Biochemist: The target is an AraC-type arabinose-binding/dimerisation domain-containing protein from Bacteroidota.

Target sequence: MKLHQKLSYISLGRGGYVIYHDDQGEIKFDYEFGGGDCVAIIFVPEPNHWHKQTGRNESERLQILTFVAQQAIRDKAPGCRYEISDKFIELVNSH

Starting minibinder: MELFSTIDRERGERLVLFYDPETRTFTLAWYPIGSTNDDDPIDSITGTAAELEAKADELLAERRRNGRRSSTALIKARYVLRQAARYNQ

Structure prediction before any mutation:
Amino acid sequence: MKLHQKLSYISLGRGGYVIYHDDQGEIKFDYEFGGGDCVAIIFVPEPNHWHKQTGRNESERLQILTFVAQQAIRDKAPGCRYEISDKFIELVNSH
Amino acid sequence: MELFSTIDRERGERLVLFYDPETRTFTLAWYPIGSTNDDDPIDSITGTAAELEAKADELLAERRRNGRRSSTALIKARYVLRQAARYNQ
Repeated sequence: MKLHQKLSYISLGRGGYVIYHDDQGEIKFDYEFGGGDCVAIIFVPEPNHWHKQTGRNESERLQILTFVAQQAIRDKAPGCRYEISDKFIELVNSH
Repeated sequence: MELFSTIDRERGERLVLFYDPETRTFTLAWYPIGSTNDDDPIDSITGTAAELEAKADELLAERRRNGRRSSTALIKARYVLRQAARYNQ
């Protein structure tokens, strides 16, 4: 079910979209550059709104968001760590 | 009603977003770390969703003009404010 996972990006100045793709379609997340140790913030649906907003099963949320965070780091922010919460993925400088 | 809180690391303060459904206004308030919402804020700004979005945008733009890094706390609060404004219209 999770074959062909990839990201694409749309830059709109100081932010834009991170678009997740897999065999079932795509999910578009807003993002913005952060400040201090936070390199970027990706805005994500809360668990209780995930299915309504994405059409995906709630059990997929963490797995999908983990892929998004890890791949975004590989593509755009190598060396960062990530934090996933109910509303955000934060990409944070390591130390 | 508290909608969101986060640590504003640059200020060393707790930033909280409140909504008052009776007046349909929002408040951004900064508190000392370790305080509660019942304590007096160090600073606060109250207004409609549009007024507070404009104020948050102004604060972020002023930081850019002064060569300062952006504020993750303000960016998060502005996002939550935008979502709350859409659903409470």

Structural biologist: The structures and binding effects we discuss are all predictions, not measurements.

Biochemist: With binder Pro21 changed to Ala, how does binding compare with our template, the starting design?

Structural biologist: It is predicted to be comparable, so the template stays. Neither residue keeps a steady contact with the target from this loop, which probably explains the indifference.

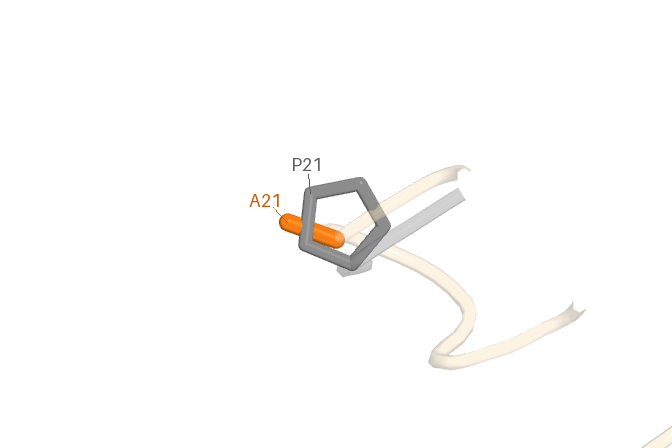
Binder Pro21 to Ala, with the old side chain gray and the new one orange; target residues, blue in close-ups, are too distant to appear here. Each close-up shows one of several predicted models, with close polar atoms joined by dashes; the text counts only contacts that most of the models share.

Biochemist: Do Phe4 to Asn and Ile75 to Met together make the association less stable?

Structural biologist: Yes, it is modelled as less stable, and neither is kept. In the binder's first strand, Phe4 rests against target Phe88, whereas Asn only grazes that ring and Lys87. In the second helix, Met75 retains Ile's contacts with target Glu32 and Ile41 but trades Phe43 for Gly34. Binder Tyr79 also gains target Asp30. Either loss of packing against an aromatic ring could be responsible.

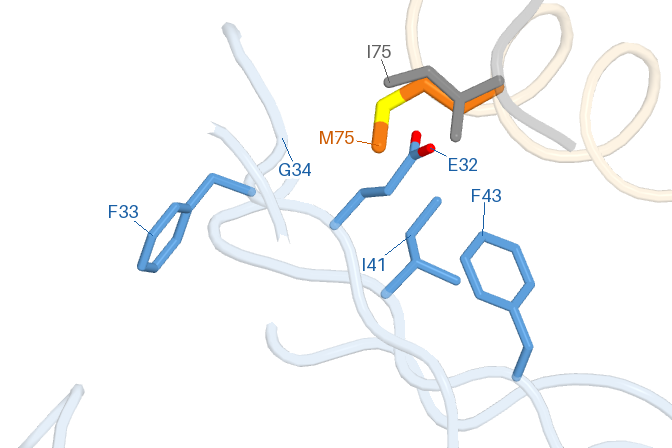
Binder Ile75 to Met, with target Glu32, Gly34, Ile41 and Phe43.

Biochemist: How does Lys76 to Arg rate: better, worse or equivalent?

Structural biologist: A far worse binder in the predictions, so Lys stays. From the second helix, it lies against target Phe88 and forms a salt bridge with Glu90. Arg preserves the charge, so its longer reach and broader tip may be the difficulty, but the variant cannot be placed reliably enough to tell.

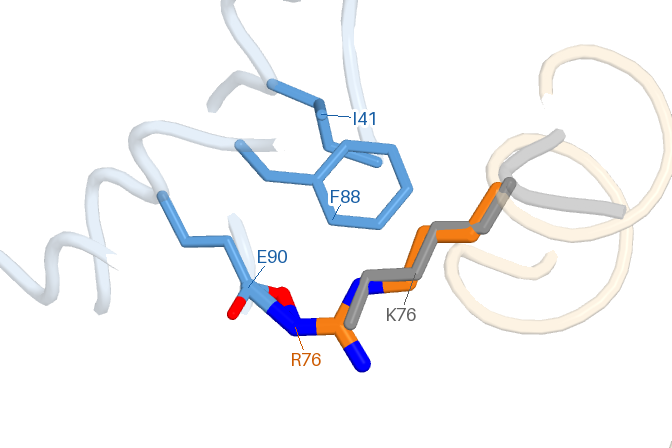
Binder Lys76 to Arg, with target Ile41, Phe88 and Glu90.

Biochemist: Following Ser70 to Pro, how does the binder compare with the template?

Structural biologist: It is predicted to bind better and becomes the template. This loop Ser only brushes target Arg14 and the glycines from Gly34 to Gly36, while Pro settles against Gly34. Glycines leave their backbone accessible, and the Pro ring may cover it well while stiffening the binder's loop.

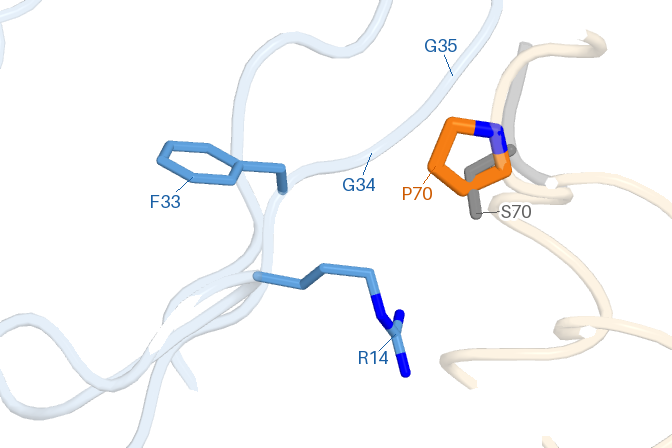
Binder Ser70 to Pro, with target Arg14, Phe33, Gly34 and Gly35.

Biochemist: Do Arg64 to Ile and Arg78 to Gln destabilize the association?

Structural biologist: Yes, the computed association is much less stable, and both are dropped. In the first helix, Ile64 still touches target Arg14 and removes a close pairing of positive charges. In the second, Gln78 loses the salt bridge to target Glu32. Binder Arg69 gains a hydrogen bond to the backbone of target Gly34. I suspect the lost bridge, though this variant cannot separate the edits.

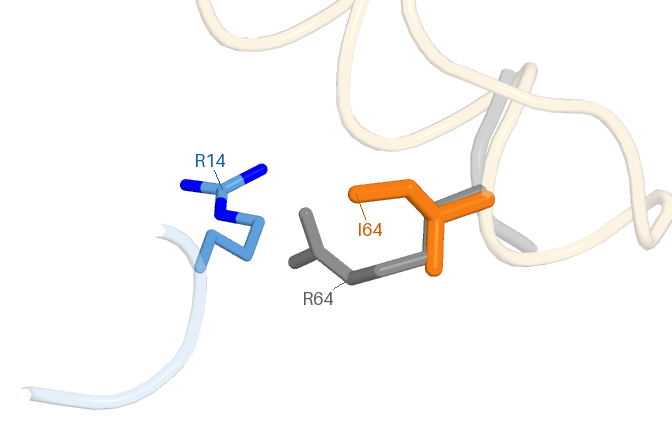
Binder Arg64 to Ile, with target Arg14.

Biochemist: Is Arg64 to Trp better, worse or equivalent?

Structural biologist: About equivalent in predicted binding, so Arg stays. Trp lies against target Arg14 just as Arg does, without the like charge. Perhaps that repulsion costs little, or Trp brings an offsetting cost. A new contact between binder Tyr79 and target Phe88 brings no evident net gain.

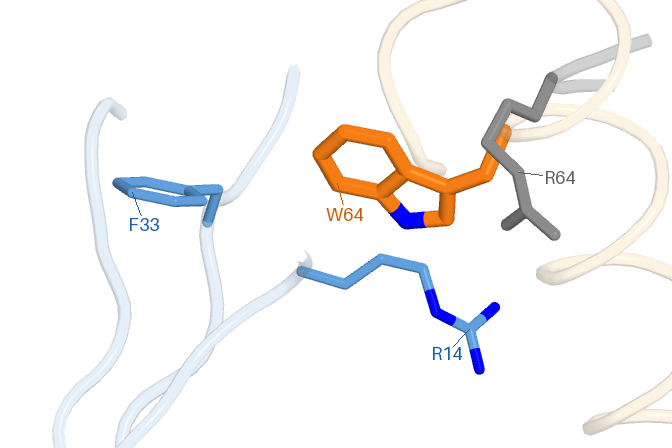
Binder Arg64 to Trp, with target Arg14 and Phe33.

Biochemist: After Arg78 to Lys, how does binding compare?

Structural biologist: It is expected to be weaker, so Arg remains. Lys is still positive, but it loses the salt bridge to target Glu32 and finds no lasting partner. The longer Arg, whose tip can donate hydrogen bonds to both carboxylate oxygens, seems better suited to this gap.

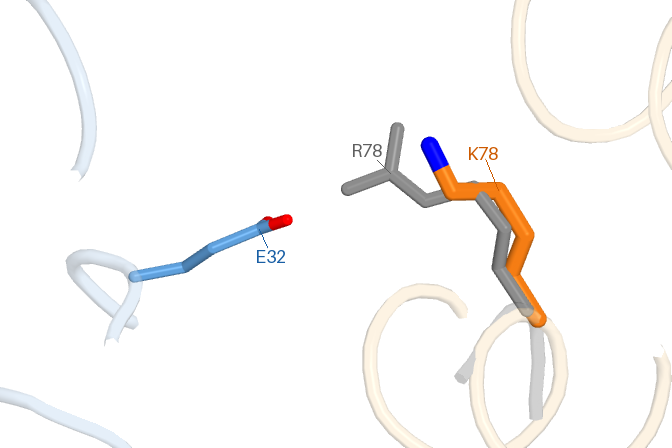
Binder Arg78 to Lys, with target Glu32.

Biochemist: Does Tyr79 to Glu make the complex less stable?

Structural biologist: Yes, far less stable by prediction, and the edit is discarded. Tyr79, in the second helix, meets target Phe43. The variant has no dependable bound arrangement, but removing an aromatic ring and putting a negative charge near target Asp30 could both hurt.

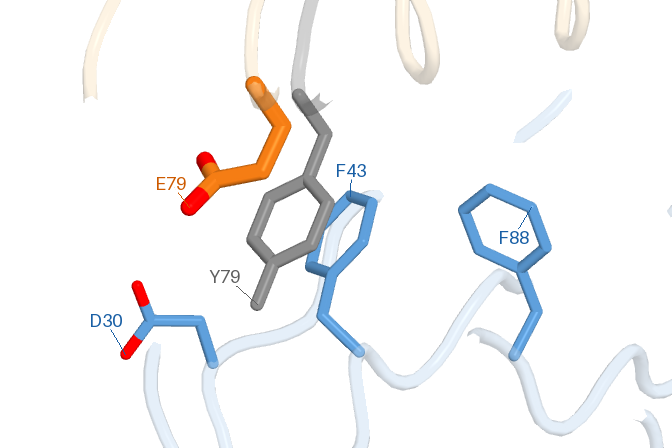
Binder Tyr79 to Glu, laid onto the template's pose, with target Asp30, Phe43 and Phe88.

Biochemist: How would you rate Pro70 to Leu?

Structural biologist: A worse binder as modelled, so Pro stays. Leu gives up the packing against target Gly34 and only skims Gly35 and Gly36, although binder Tyr79 picks up target Asp30. A nonpolar side chain is apparently not enough here without the ring's shape or rigidity.

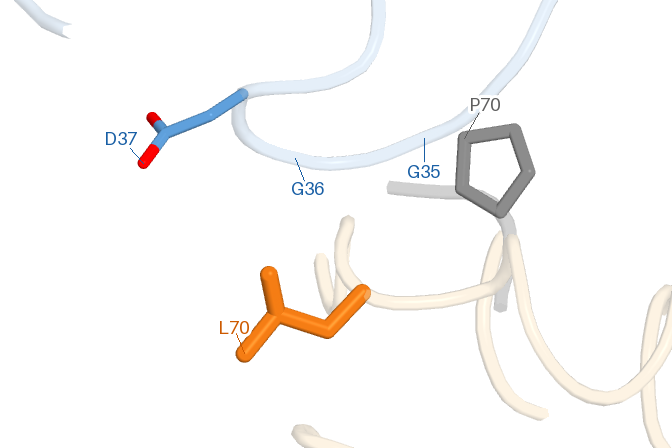
Binder Pro70 to Leu, with the template laid onto the new pose beside target Gly35, Gly36 and Asp37.

Biochemist: Following Ile75 to Glu, how does the variant compare?

Structural biologist: It is predicted to bind far worse and is set aside. Ile fits against target Ile41, Phe43 and Glu32. No trustworthy placement emerges with Glu, which would plausibly bury a charge against two nonpolar side chains and beside another acid.

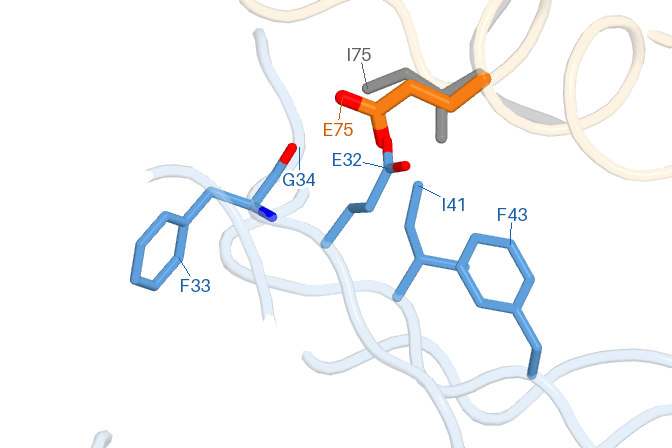
Binder Ile75 to Glu, laid onto the template's pose, with target Glu32, Ile41 and Phe43.

Biochemist: Does Tyr79 to Trp make the association less stable?

Structural biologist: No, the modelled association becomes more stable, and Trp79 joins Pro70 in the template. Trp keeps Tyr's contact with target Phe43 and also reaches Asp30. Its larger ring system probably covers more of the target's strand surface.

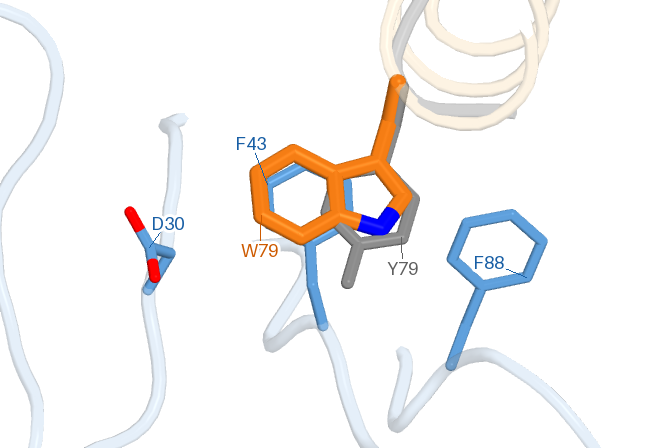
Binder Tyr79 to Trp, with target Asp30, Phe43 and Phe88.

Biochemist: Take Arg69 to His with Pro70 to Leu: better, worse or equivalent?

Structural biologist: Worse in predicted binding, so neither carries forward. In the binder's loop, Arg69 lies against target Gly36, which His hardly reaches. Leu70 again loses target Gly34 and only brushes Gly35 and Gly36. Since Leu alone is unfavorable on the earlier template, the effect of His remains uncertain.

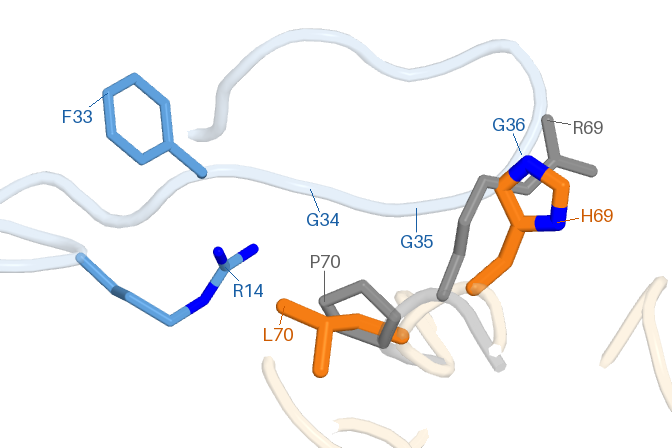
Binder Arg69 to His and Pro70 to Leu, with target Arg14, Gly34, Gly35 and Gly36.

Biochemist: With Thr72 to Ser, how does binding compare?

Structural biologist: It is computed to be weaker, and Thr stays. From the second helix, both residues hydrogen-bond to the backbone of target Gly35 and touch Cys38. Ser lacks Thr's methyl group and loses target Ile41. Binder Lys76 now touches that residue, apparently without making up the difference.

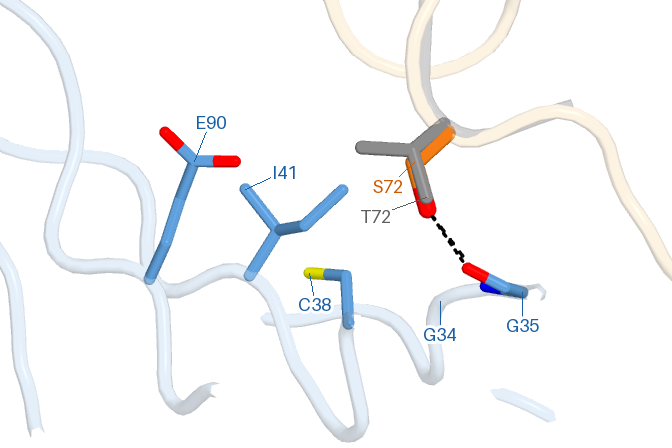
Binder Thr72 to Ser, with target Gly35, Cys38 and Ile41.

Biochemist: Does Ile75 to His destabilize the complex?

Structural biologist: Yes, predicted stability falls sharply, so Ile is retained. The variant's contacts are uncertain, but a flat, polar ring is probably a poor substitute for a branched hydrocarbon against target Ile41 and Phe43, even with Glu32 nearby as a possible partner.

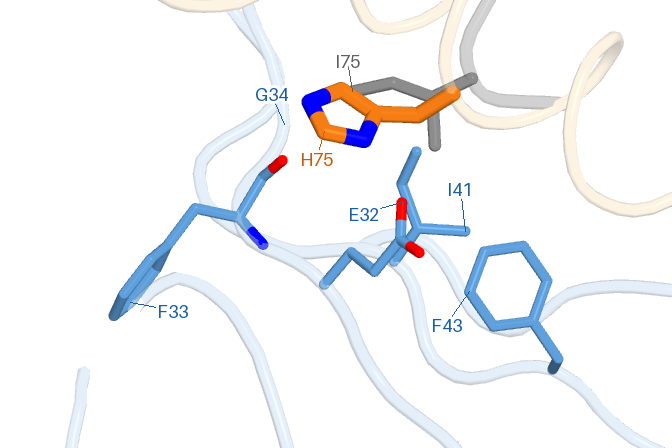
Binder Ile75 to His, with target Glu32, Ile41 and Phe43.

Biochemist: How does Ile75 to Glu rate now that the template carries Trp79?

Structural biologist: Again a far worse binder by prediction, with no reliable placement, and again it is dropped. The larger ring one helical turn away does not seem to relieve the need for nonpolar packing against target Ile41 and Phe43.

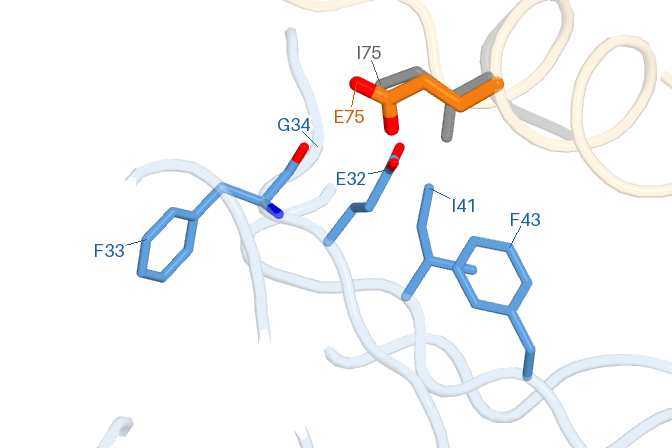
Binder Ile75 to Glu, laid onto the Trp79 template's pose, with target Glu32, Ile41 and Phe43.

Biochemist: After Pro70 to His, how does the binder compare?

Structural biologist: It is expected to bind worse, so Pro remains. Like Leu, His loses target Gly34 and makes only glancing contact with Gly35 and Gly36. A salt bridge appears between binder Arg9 and target Asp37 but seemingly cannot compensate. Ser, Leu and His all trail Pro, which points to its compact, constrained ring.

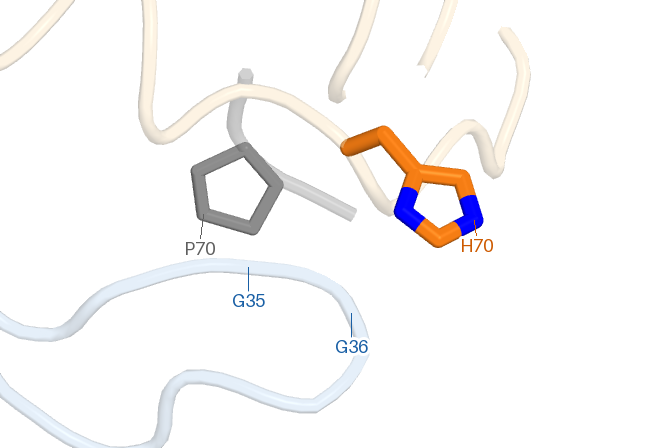
Binder Pro70 to His, with the template laid onto the new pose beside target Gly35 and Gly36.

Biochemist: Does Arg78 to Glu make the association less stable?

Structural biologist: Yes, much less stable in the predictions, so the template stands. No convincing complex emerges. The edit replaces the salt-bridge partner of target Glu32 with another acid, presumably turning attraction into repulsion.

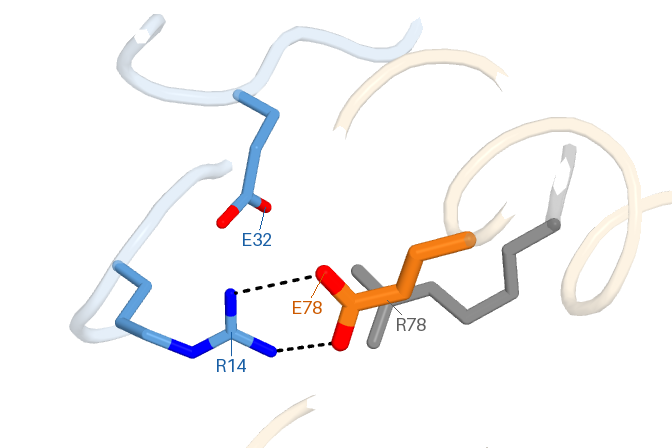
Binder Arg78 to Glu, with target Arg14 and Glu32.

Biochemist: Take Arg69 to Gln with Tyr87 to Ala: better, worse or equivalent?

Structural biologist: A better binder as modelled, and both enter the template. Where Arg69 simply rests against target Gly36, Gln hydrogen-bonds to its backbone, a natural partner for an amide. Binder position 87, in the second helix, has no persistent target contact as Tyr or Ala. The new bond is a plausible explanation, but neither edit is tested alone.

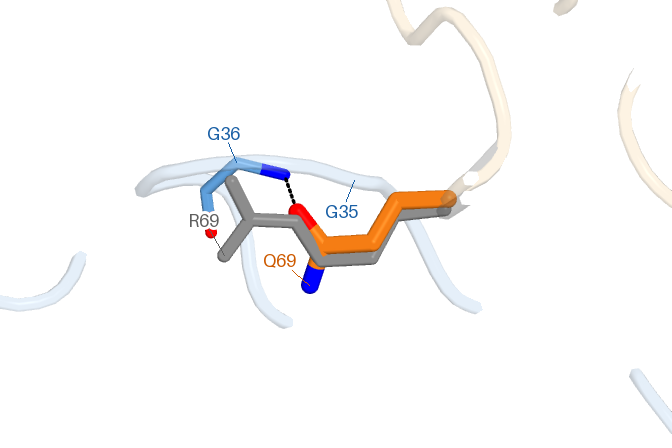
Binder Arg69 to Gln, with target Gly35 and Gly36.

Biochemist: Following Thr72 to Tyr, how does binding compare?

Structural biologist: It is predicted to be far worse, so Thr stays. Tyr keeps the hydrogen bond to target Gly35 and the contacts with Cys38 and Ile41. It even adds packing against Gly34 and Gly35 and a hydrogen bond to the Cys38 backbone. These contacts do not explain the loss, though accommodating so large a ring might strain the interface.

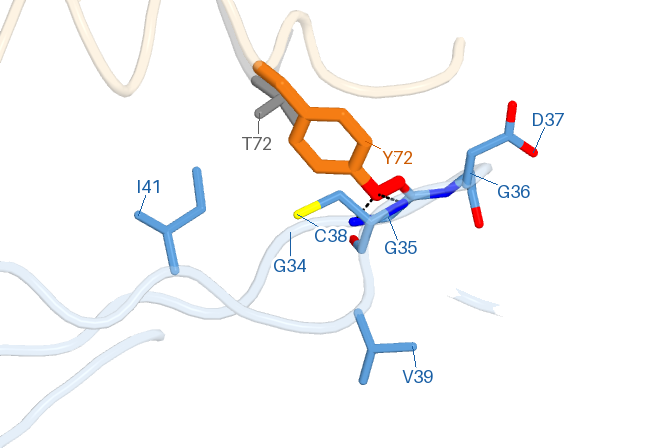
Binder Thr72 to Tyr, with target Gly34, Gly35, Cys38 and Ile41.

Biochemist: Which design is best overall?

Structural biologist: The one carrying Arg69 to Gln, Ser70 to Pro, Tyr79 to Trp and Tyr87 to Ala. It is predicted to bind far better than the starting design, with a confidently modelled interface.

Final sequence: MELFSTIDRERGERLVLFYDPETRTFTLAWYPIGSTNDDDPIDSITGTAAELEAKADELLAERRRNGRQPSTALIKARWVLRQAARANQ

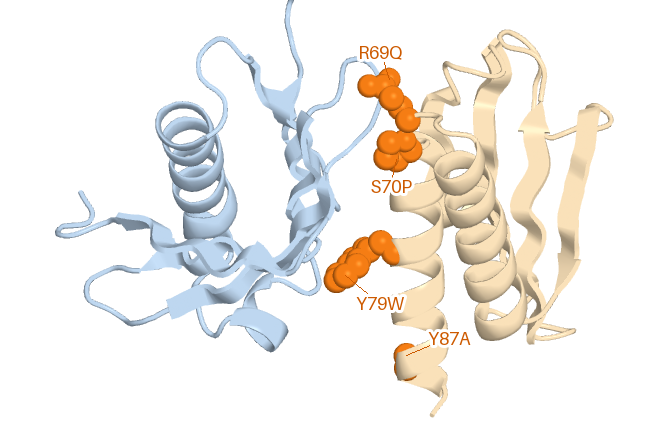
The final complex, with the target pale blue, the binder pale orange and side chains that differ from the start as orange spheres.

Biochemist: What does this target want from a binder?

Structural biologist: Against the target's strands, the predictions favor a helix with nonpolar packing flanked by salt bridges. Binder Ile75 supplies a branched hydrocarbon for target Ile41 and Phe43, and binder Trp79 a broad ring for target Phe43 and Asp30. Binder Lys76 and Arg78 pair with target Glu90 and Glu32, respectively. Binder Phe4 and Val80 add packing on target Phe88 and Lys87, though their individual worth is unknown.

At the target's glycine-rich loop, the predictions favor a close fit to the backbone: a rigid Pro70, a small Thr72 with both hydroxyl and methyl, and possibly the amide of Gln69. They disfavor acids at binder positions 75, 78 and 79, His at 75, Leu or His at 70, and shrinking Thr72 to Ser or enlarging it to Tyr. Even exchanging Lys and Arg at either salt bridge lowers predicted binding, so shape appears to matter along with charge.